# Side-chain requirements of a minibinder against a lipoyl-binding domain

The target is a lipoyl-binding domain-containing protein from Hyphomicrobiales: MMDVKVPDNLWATATLPEGVLERWLVPDGATIGAGDPVAAIRLEEALHEVIAPAPGRLAIAAAEGAVMEPGTLLARLDPERTGSA

The starting design is a 66-residue helical minibinder: GPSDAEIERGIAAVEELADRLMRERGFSVREAFAAIRNLMKDTALYRSTEFKRLFLDLYRDALRAQ

A model of the two together, with the target as the first chain:
């Protein structure tokens, strides 16, 4: 089980420390691949995609419209829930 | 938490204060919104997710307009 968090580097050029989770790009419980965009975060005038770090089943923790700060938990990822079952 | 009316009044106040800071004190958009956030960050109004979302929407729009 792995945490998917807002990457700290998104804030490198930001003046204010808060952004907004604009949209989930995949549904809760989705099986995703490494490199898949899973969420869009609005930070100031720009929209940034959060990229899946590994394959697995995504369990969404943050709701659309939630205010985001560096390190905010977005989801958990279970890397191998798609086994022989 | 804050009522819809309190949120609306708060957002109108932010718009007015940001405009005054920029026009009368020479603040940039970033400086104005940072100053207002500093005034508000510990209030029940700013702790409301709905207010904070609308505040950030105003900020984004102001940045895009300049």
């Amino acid at each position: 089980m792995m945490d998917v968090k807002v990457p700290d580097n998104l804030w490198a050029t930001a003046t204010l420390p808060e952004g907004v989770l604009e949209r989930w790009l995949v549904p809760d419980g989705a099986t995703i691949g490494a490199g898949d965009p899973v969420a869009a975060i609005r930070l100031e005038e720009a929209l940034h995609e959060v990229i899946a770090p590994a394959p697995g089943r995504l369990a969404i923790a943050a709701a659309e419209g939630a205010v985001m700060e560096p390190g905010t938990l977005l989801a958990r990822l279970d890397p191998e829930r798609t086994g022989s079952a | 938490g804050p009522s819809d009316a309190e949120i609306e009044r708060g957002i109108a106040a932010v718009e007015e204060l940001a405009d005054r800071l920029m026009r009368e004190r020479g603040f940039s958009v970033r400086e104005a919104f940072a100053a207002i956030r500093n005034l508000m960050k510990d209030t029940a109004l700013y702790r409301s997710t709905e207010f904070k979302r609308l505040f950030l929407d105003l900020y984004r729009d102001a940045l895009r307009a300049q």

The site combines target loop residues T15 to E18, E44 and E45 with strand residues G19, V20, E22, R42, G65 and V67. It is mostly acidic, with nonpolar surface at L16, P17, V20 and V67, and the binder faces it with helices 2 and 3. All structures and effects described here are computed predictions, untested by experiment.

Each candidate is made from the baseline, the best design so far. Edits always refer to binder residues.

## R30Y and L63K

Versus the baseline, R30Y with L63K is predicted to bind far worse. Binder R30 originally hydrogen-bonds to target T15 and forms salt bridges with E44 and E45, against which binder L63 rests. The candidate has no reliable pose, so lost charge pairing is only a possible cause.

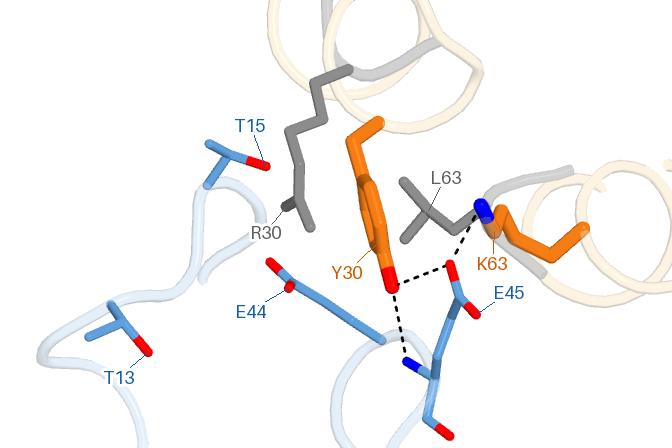
R30Y and L63K near target T15, E44 and E45, with old side chains gray, new ones orange and target residues blue. Only one of the repeated predictions is pictured each time, with dashes for its possible hydrogen bonds; the text follows the consensus of the predictions, so the two can differ.

## A34P, F55A, Y59A and L63F

In the model, these edits appear to impair binding severely. Binder Y59 had covered target L16 and hydrogen-bonded to E44, while binder A34 and F55 grazed L16. No clear placement emerges; stripping aromatic surface and putting proline into helix 2 could both contribute.

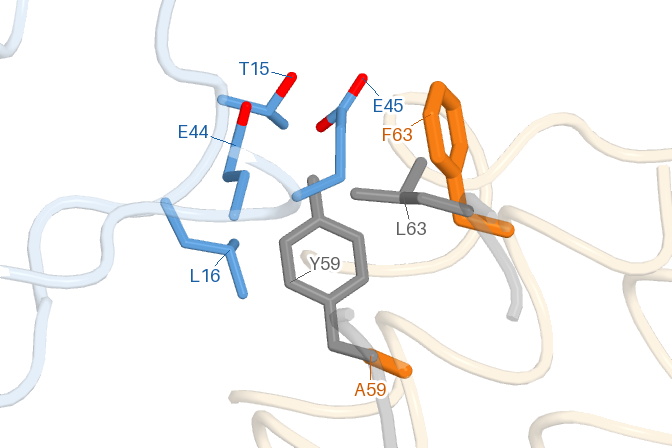
Y59A and L63F overlaid on the earlier pose, near target T15, L16, E44 and E45.

## R30Q, K52V, R53D and L63A

Predicted target engagement falls sharply with this set, and the pose becomes uncertain. The edits remove positive charge facing an acidic site, including binder K52 beside target E18 and V67. Neutral glutamine cannot reproduce the salt bridges of binder R30.

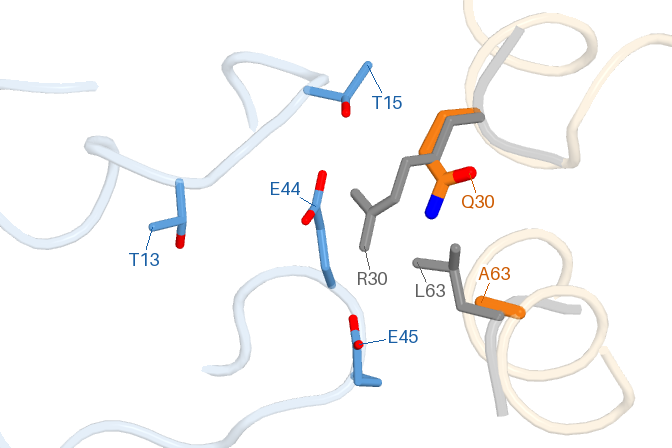
R30Q and L63A overlaid on the earlier pose, near target T15, E44 and E45.

## Y46A, R60K and R64N

This mutant is expected to bind much less avidly than the baseline. Alanine cannot supply the hydrogen bond from binder loop residue Y46 to target E18, and both replaced arginines lay near target E45. Without a dependable structure, the cause remains open.

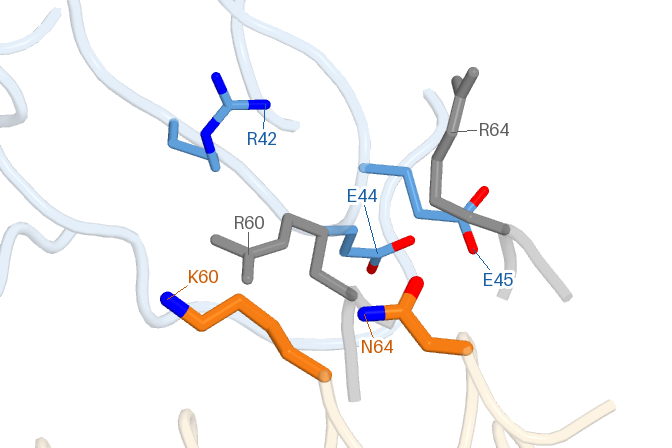
R60K and R64N near target R42, E44 and E45.

## K52R, Y59L and L63V

Versus the baseline, this helix 3 combination is predicted to bind better, and it is carried forward. Binder R52 gains a salt bridge to target E18 while staying against V67. Binder L59 retains contact with target L16 and E44 without tyrosine's hydrogen bond, and binder V63 still meets target E45. Binder L56 also gains contact with target V67 and a backbone hydrogen bond with R42, so the helix may sit more snugly.

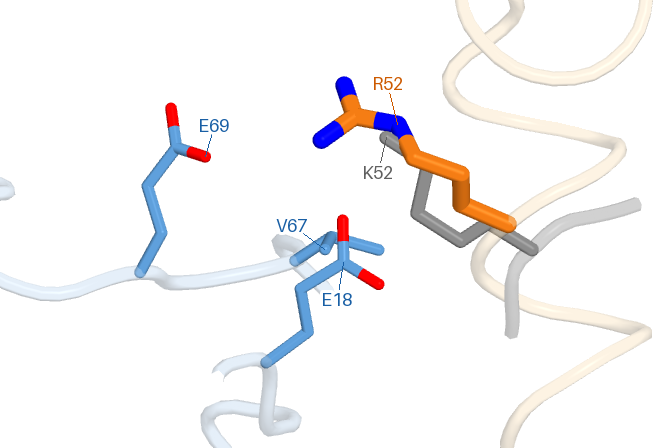
K52R near target E18, V67 and E69.

## R30Y and L59A

R30Y with L59A appears to impair modelled binding. Binder Y30 lies against target T15, L16 and E44 and hydrogen-bonds to E45, but the salt bridges disappear. Binder A59 scarcely reaches target L16. The ring's added contact apparently fails to offset the lost charge and leucine packing.

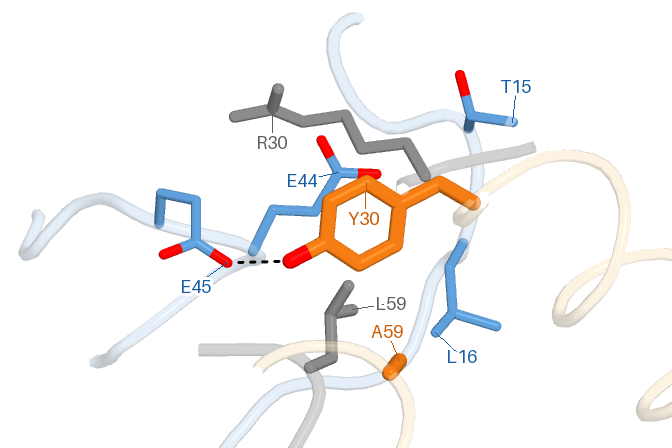
R30Y and L59A near target T15, L16, E44 and E45.

## D19E, M22A, D42G and Q66E

Computed engagement improves with these edits, which enter the baseline. They lie in helix 1 and loops, and none touches the target consistently. Elsewhere, binder R30, A34 and R37 gain packing against target E44, L16 and E18, respectively, while binder R52 loses its bridge to E18. Any benefit is presumably indirect.

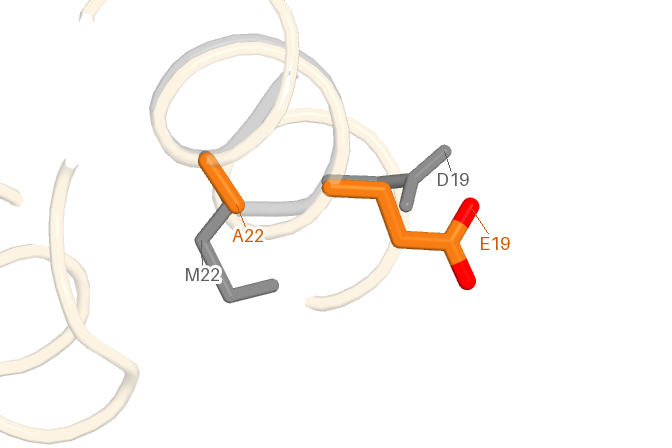
D19E and M22A, with no target residue close enough to draw.

## L59V and R64N

The L59V, R64N mutant is expected to bind far less avidly. Binder V59 still meets target L16 and E44, but N64 loses the arginine's hydrogen bond to the target E45 backbone and hardly reaches that residue. Asparagine may be too short, and valine is less suited to a helix than leucine.

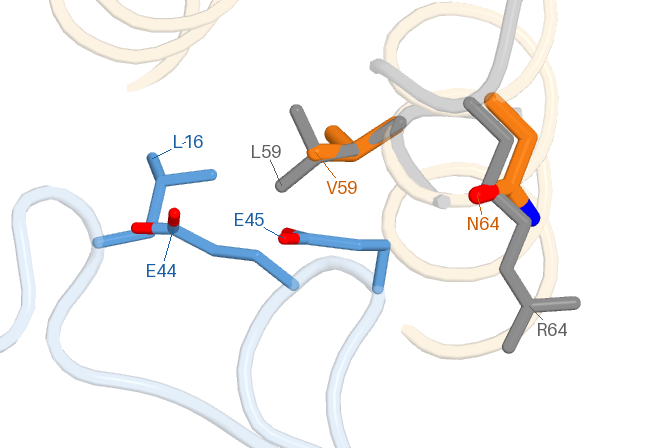
L59V and R64N near target L16, E44 and E45.

## R30Y, F55Y, L56K and V63I

Versus the baseline, this candidate is predicted to bind far worse, with no trustworthy pose. Binder L56 had nestled against target E18, G19, V20 and V67. Lysine would bring charge onto that partly nonpolar patch, while R30Y again removes salt bridges.

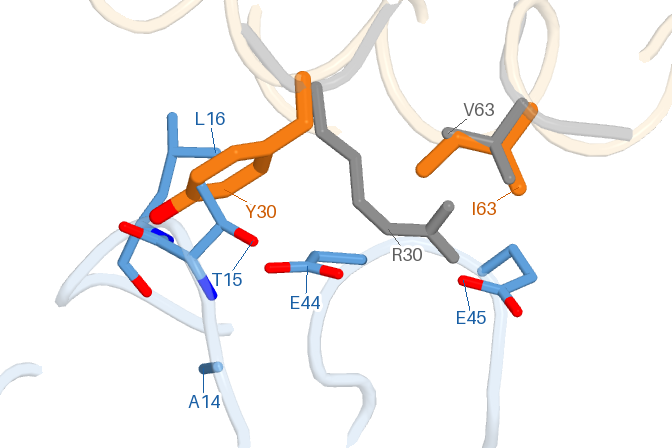
R30Y and V63I overlaid on the earlier pose, near target T15, L16, E44 and E45.

## I11M, A13P, T49S and D57E

These edits appear to weaken predicted binding greatly. Binder E57 loses the salt bridge that aspartate made with target R42, and binder R53 releases target V20 and G65. Binder position 49 still only brushes target V67. Away from the interface, proline may also distort helix 1.

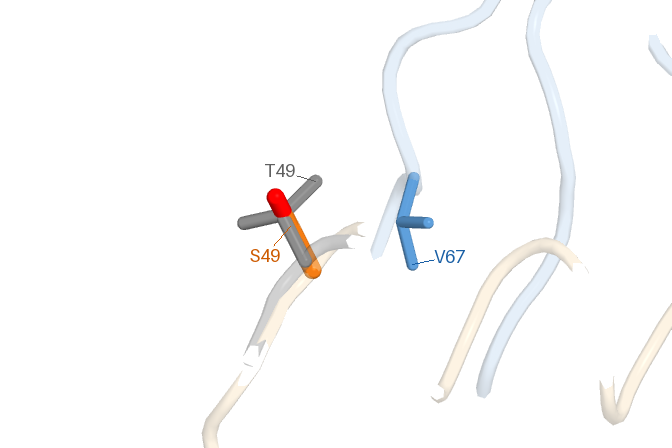
T49S near target V67.

## A34I, R52M and L59R

Modelled engagement is much reduced by this set, and the binder cannot be placed reliably. Binder A34 and L59 had both touched target L16, where added bulk or charge may fit poorly. Methionine also cannot keep the baseline's salt bridge from binder R52 to target E69.

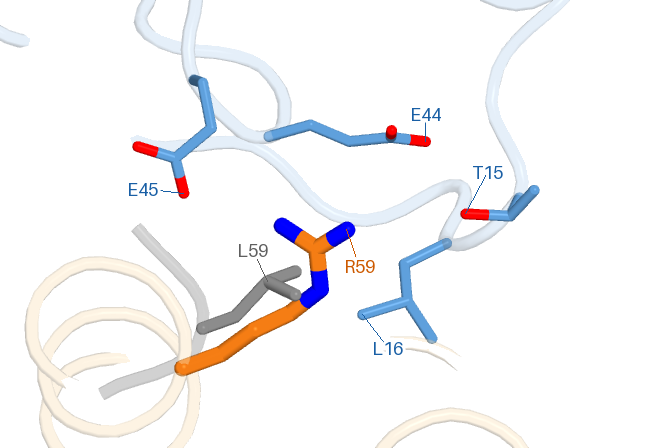
L59R near target T15, L16, E44 and E45.

## R30P, L59I and R60L

This mutant is expected to bind much less avidly, and its pose is unresolved. Proline removes the charge paired with target E44 and E45 and may strain helix 2. Leucine removes possible repulsion between binder R60 and target R42, but may also sacrifice packing there.

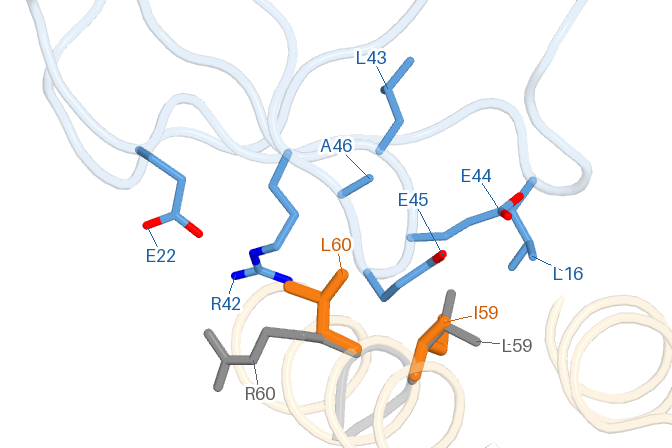
R60L and L59I overlaid on the earlier pose, near target L16, R42, E44 and E45.

## R60Y and V63K

Versus the baseline, this pair is predicted to bind far worse. Binder R60 and V63 both lay against target E45. Although lysine might seem suited to that glutamate, no convincing complex forms, suggesting that shape matters here alongside charge.

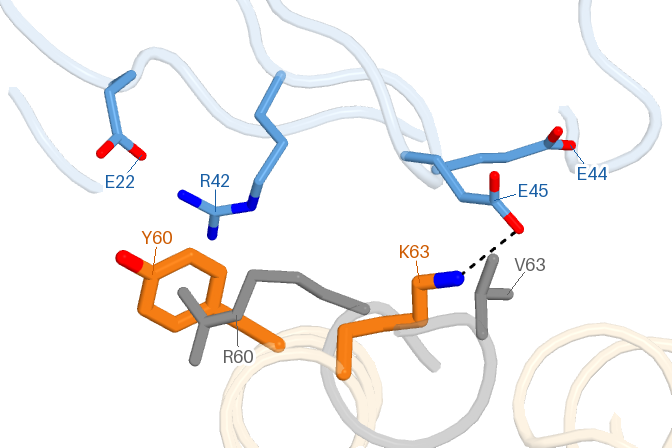
R60Y and V63K near target E22, R42, E44 and E45.

## R52E, L56Y and R60Y

In the model, these edits appear to impair binding severely, leaving no settled pose. Glutamate at binder position 52 would face its former partner, target E69, with like charge. Tyrosine may be too large for the space binder L56 fills beside target G19 and V20.

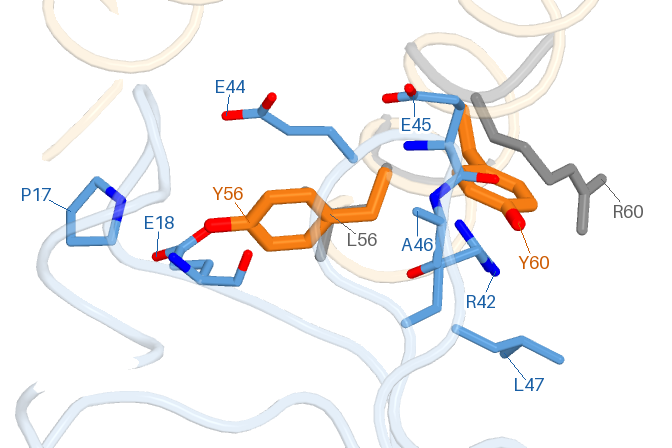
L56Y and R60Y overlaid on the earlier pose, near target E18, R42, E44 and E45.

## F55Y, L56I and R64E

Predicted engagement drops steeply with this combination, and the new contacts are uncertain. F55Y adds a hydroxyl near nonpolar target L16, L56I shifts the branching beside target V20, and R64E places an acid by target E45. Any of these could be costly.

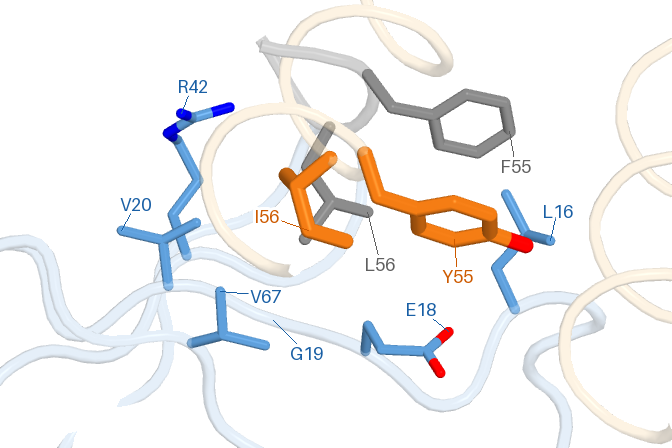
L56I and F55Y near target L16, E18, G19, V20, R42 and V67.

## R30K, R60Q and R64H

This mutant is expected to bind far less avidly than the baseline. Binder K30 keeps the salt bridges to target E44 and E45, and binder Q60 keeps its packing. Binder H64 touches target E45 but loses the hydrogen bond to its backbone. That loss may matter, though the contacts hardly explain so large a decline.

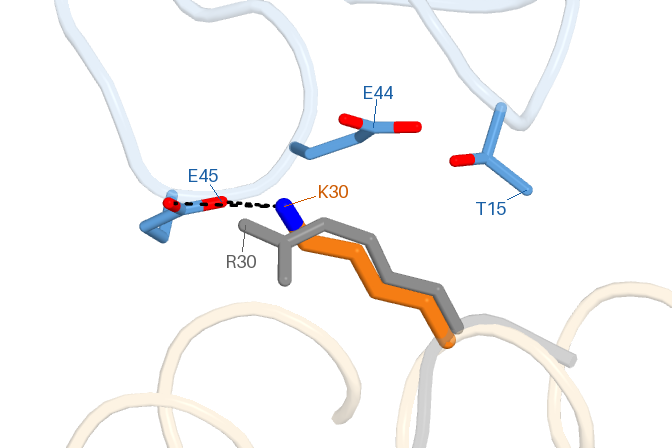
R30K near target T15, E44 and E45.

## D57E and L59I

Versus the baseline, this conservative pair is predicted to bind far worse, without a credible pose. Binder D57 had paired with target R42, and binder L59 had touched target L16 and E44. With charge and hydrophobicity preserved, side-chain length or branching is the likelier cause.

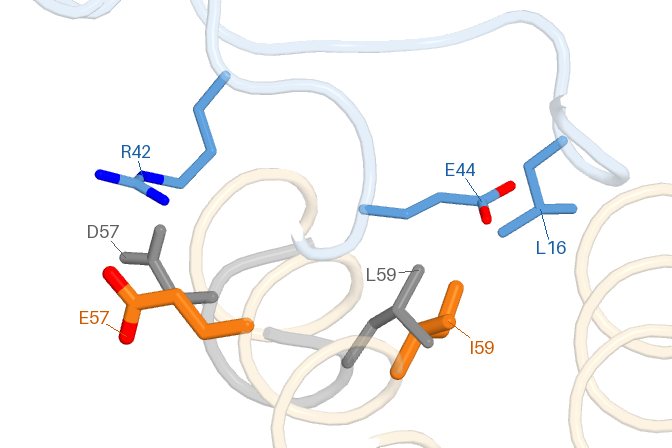
L59I and D57E near target L16, R42 and E44.

## E50A and L54R

E50A with L54R appears to improve predicted binding, and both edits are kept. Neither helix 3 position has a lasting target contact before or after, so contacts do not explain the gain. A more positive binder may better complement the acidic target.

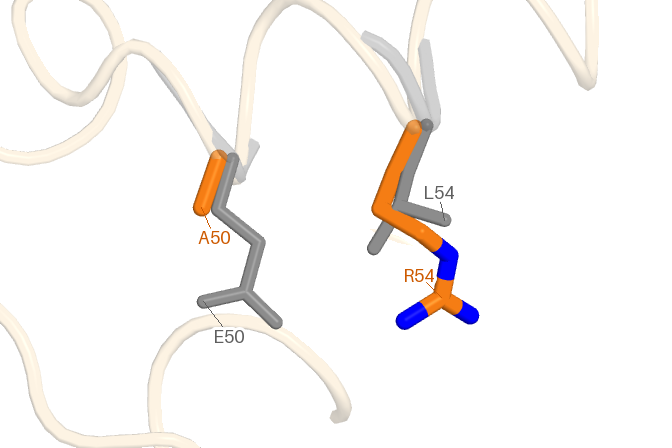
E50A and L54R, with no target residue close enough to draw.

## D57E, L59H and R64Y

Computed engagement is greatly reduced by these edits, and no reliable arrangement emerges. They lengthen the partner of target R42, put a polar ring beside target L16 and remove the arginine bonded to the target E45 backbone. Their contributions cannot be separated.

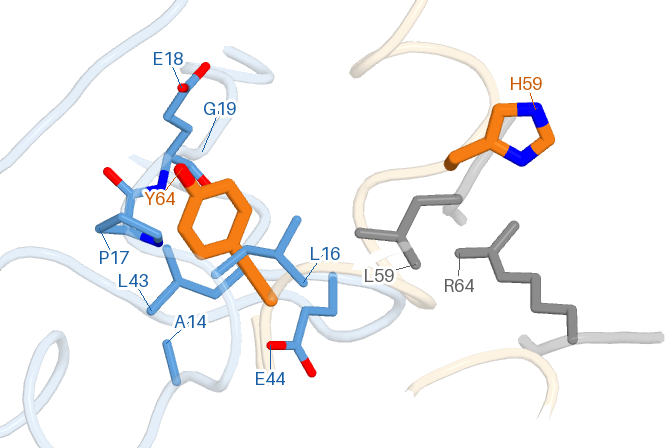
R64Y and L59H overlaid on the earlier pose, near target L16, P17, E18 and E44.

## The resulting design

The best design carries K52R, Y59L and L63V, then D19E, M22A, D42G and Q66E, and finally E50A and L54R. It is predicted to bind far better than the start, with a confidently modelled interface.

Its sequence is: GPSDAEIERGIAAVEELAERLARERGFSVREAFAAIRNLMKGTALYRSTAFRRRFLDLLRDAVRAE

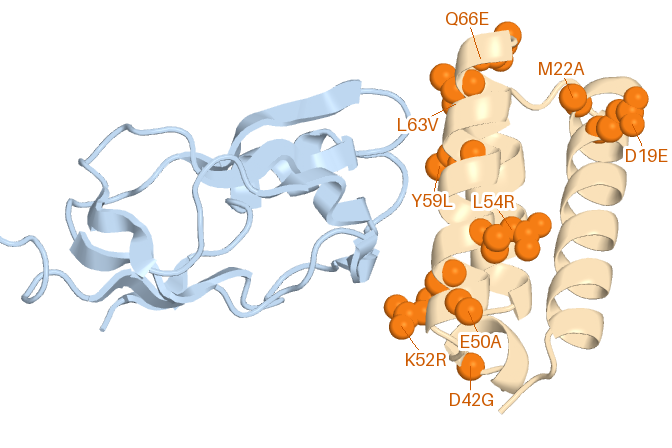
The final complex, with the target pale blue, the binder pale orange and side chains that differ from the start as orange spheres.

## What the target wants from a binder

The predictions favor nonpolar packing surrounded by well-placed polar groups. Binder L56 covers target G19, V20 and V67, while a small A34 and L59 meet target L16, and a compact binder V63 rests on target E45. Among the binder's arginines, R30 pairs with target E44 and E45, R37 pairs with target E18, and R64 reaches the target E45 backbone. Binder R52, R53 and R60 lie against target V67, V20 and R42, respectively. Binder Y46 hydrogen-bonds to target E18, and the short acid D57 pairs with target R42.

The predictions disfavor helical prolines, replacing the arginines at binder positions 30, 60 and 64, lengthening D57, and exchanging L56 or L59 for charged or β-branched residues. Positions outside the interface offer room for predicted gains. Because every candidate combines edits, each of these single-position preferences remains an inference.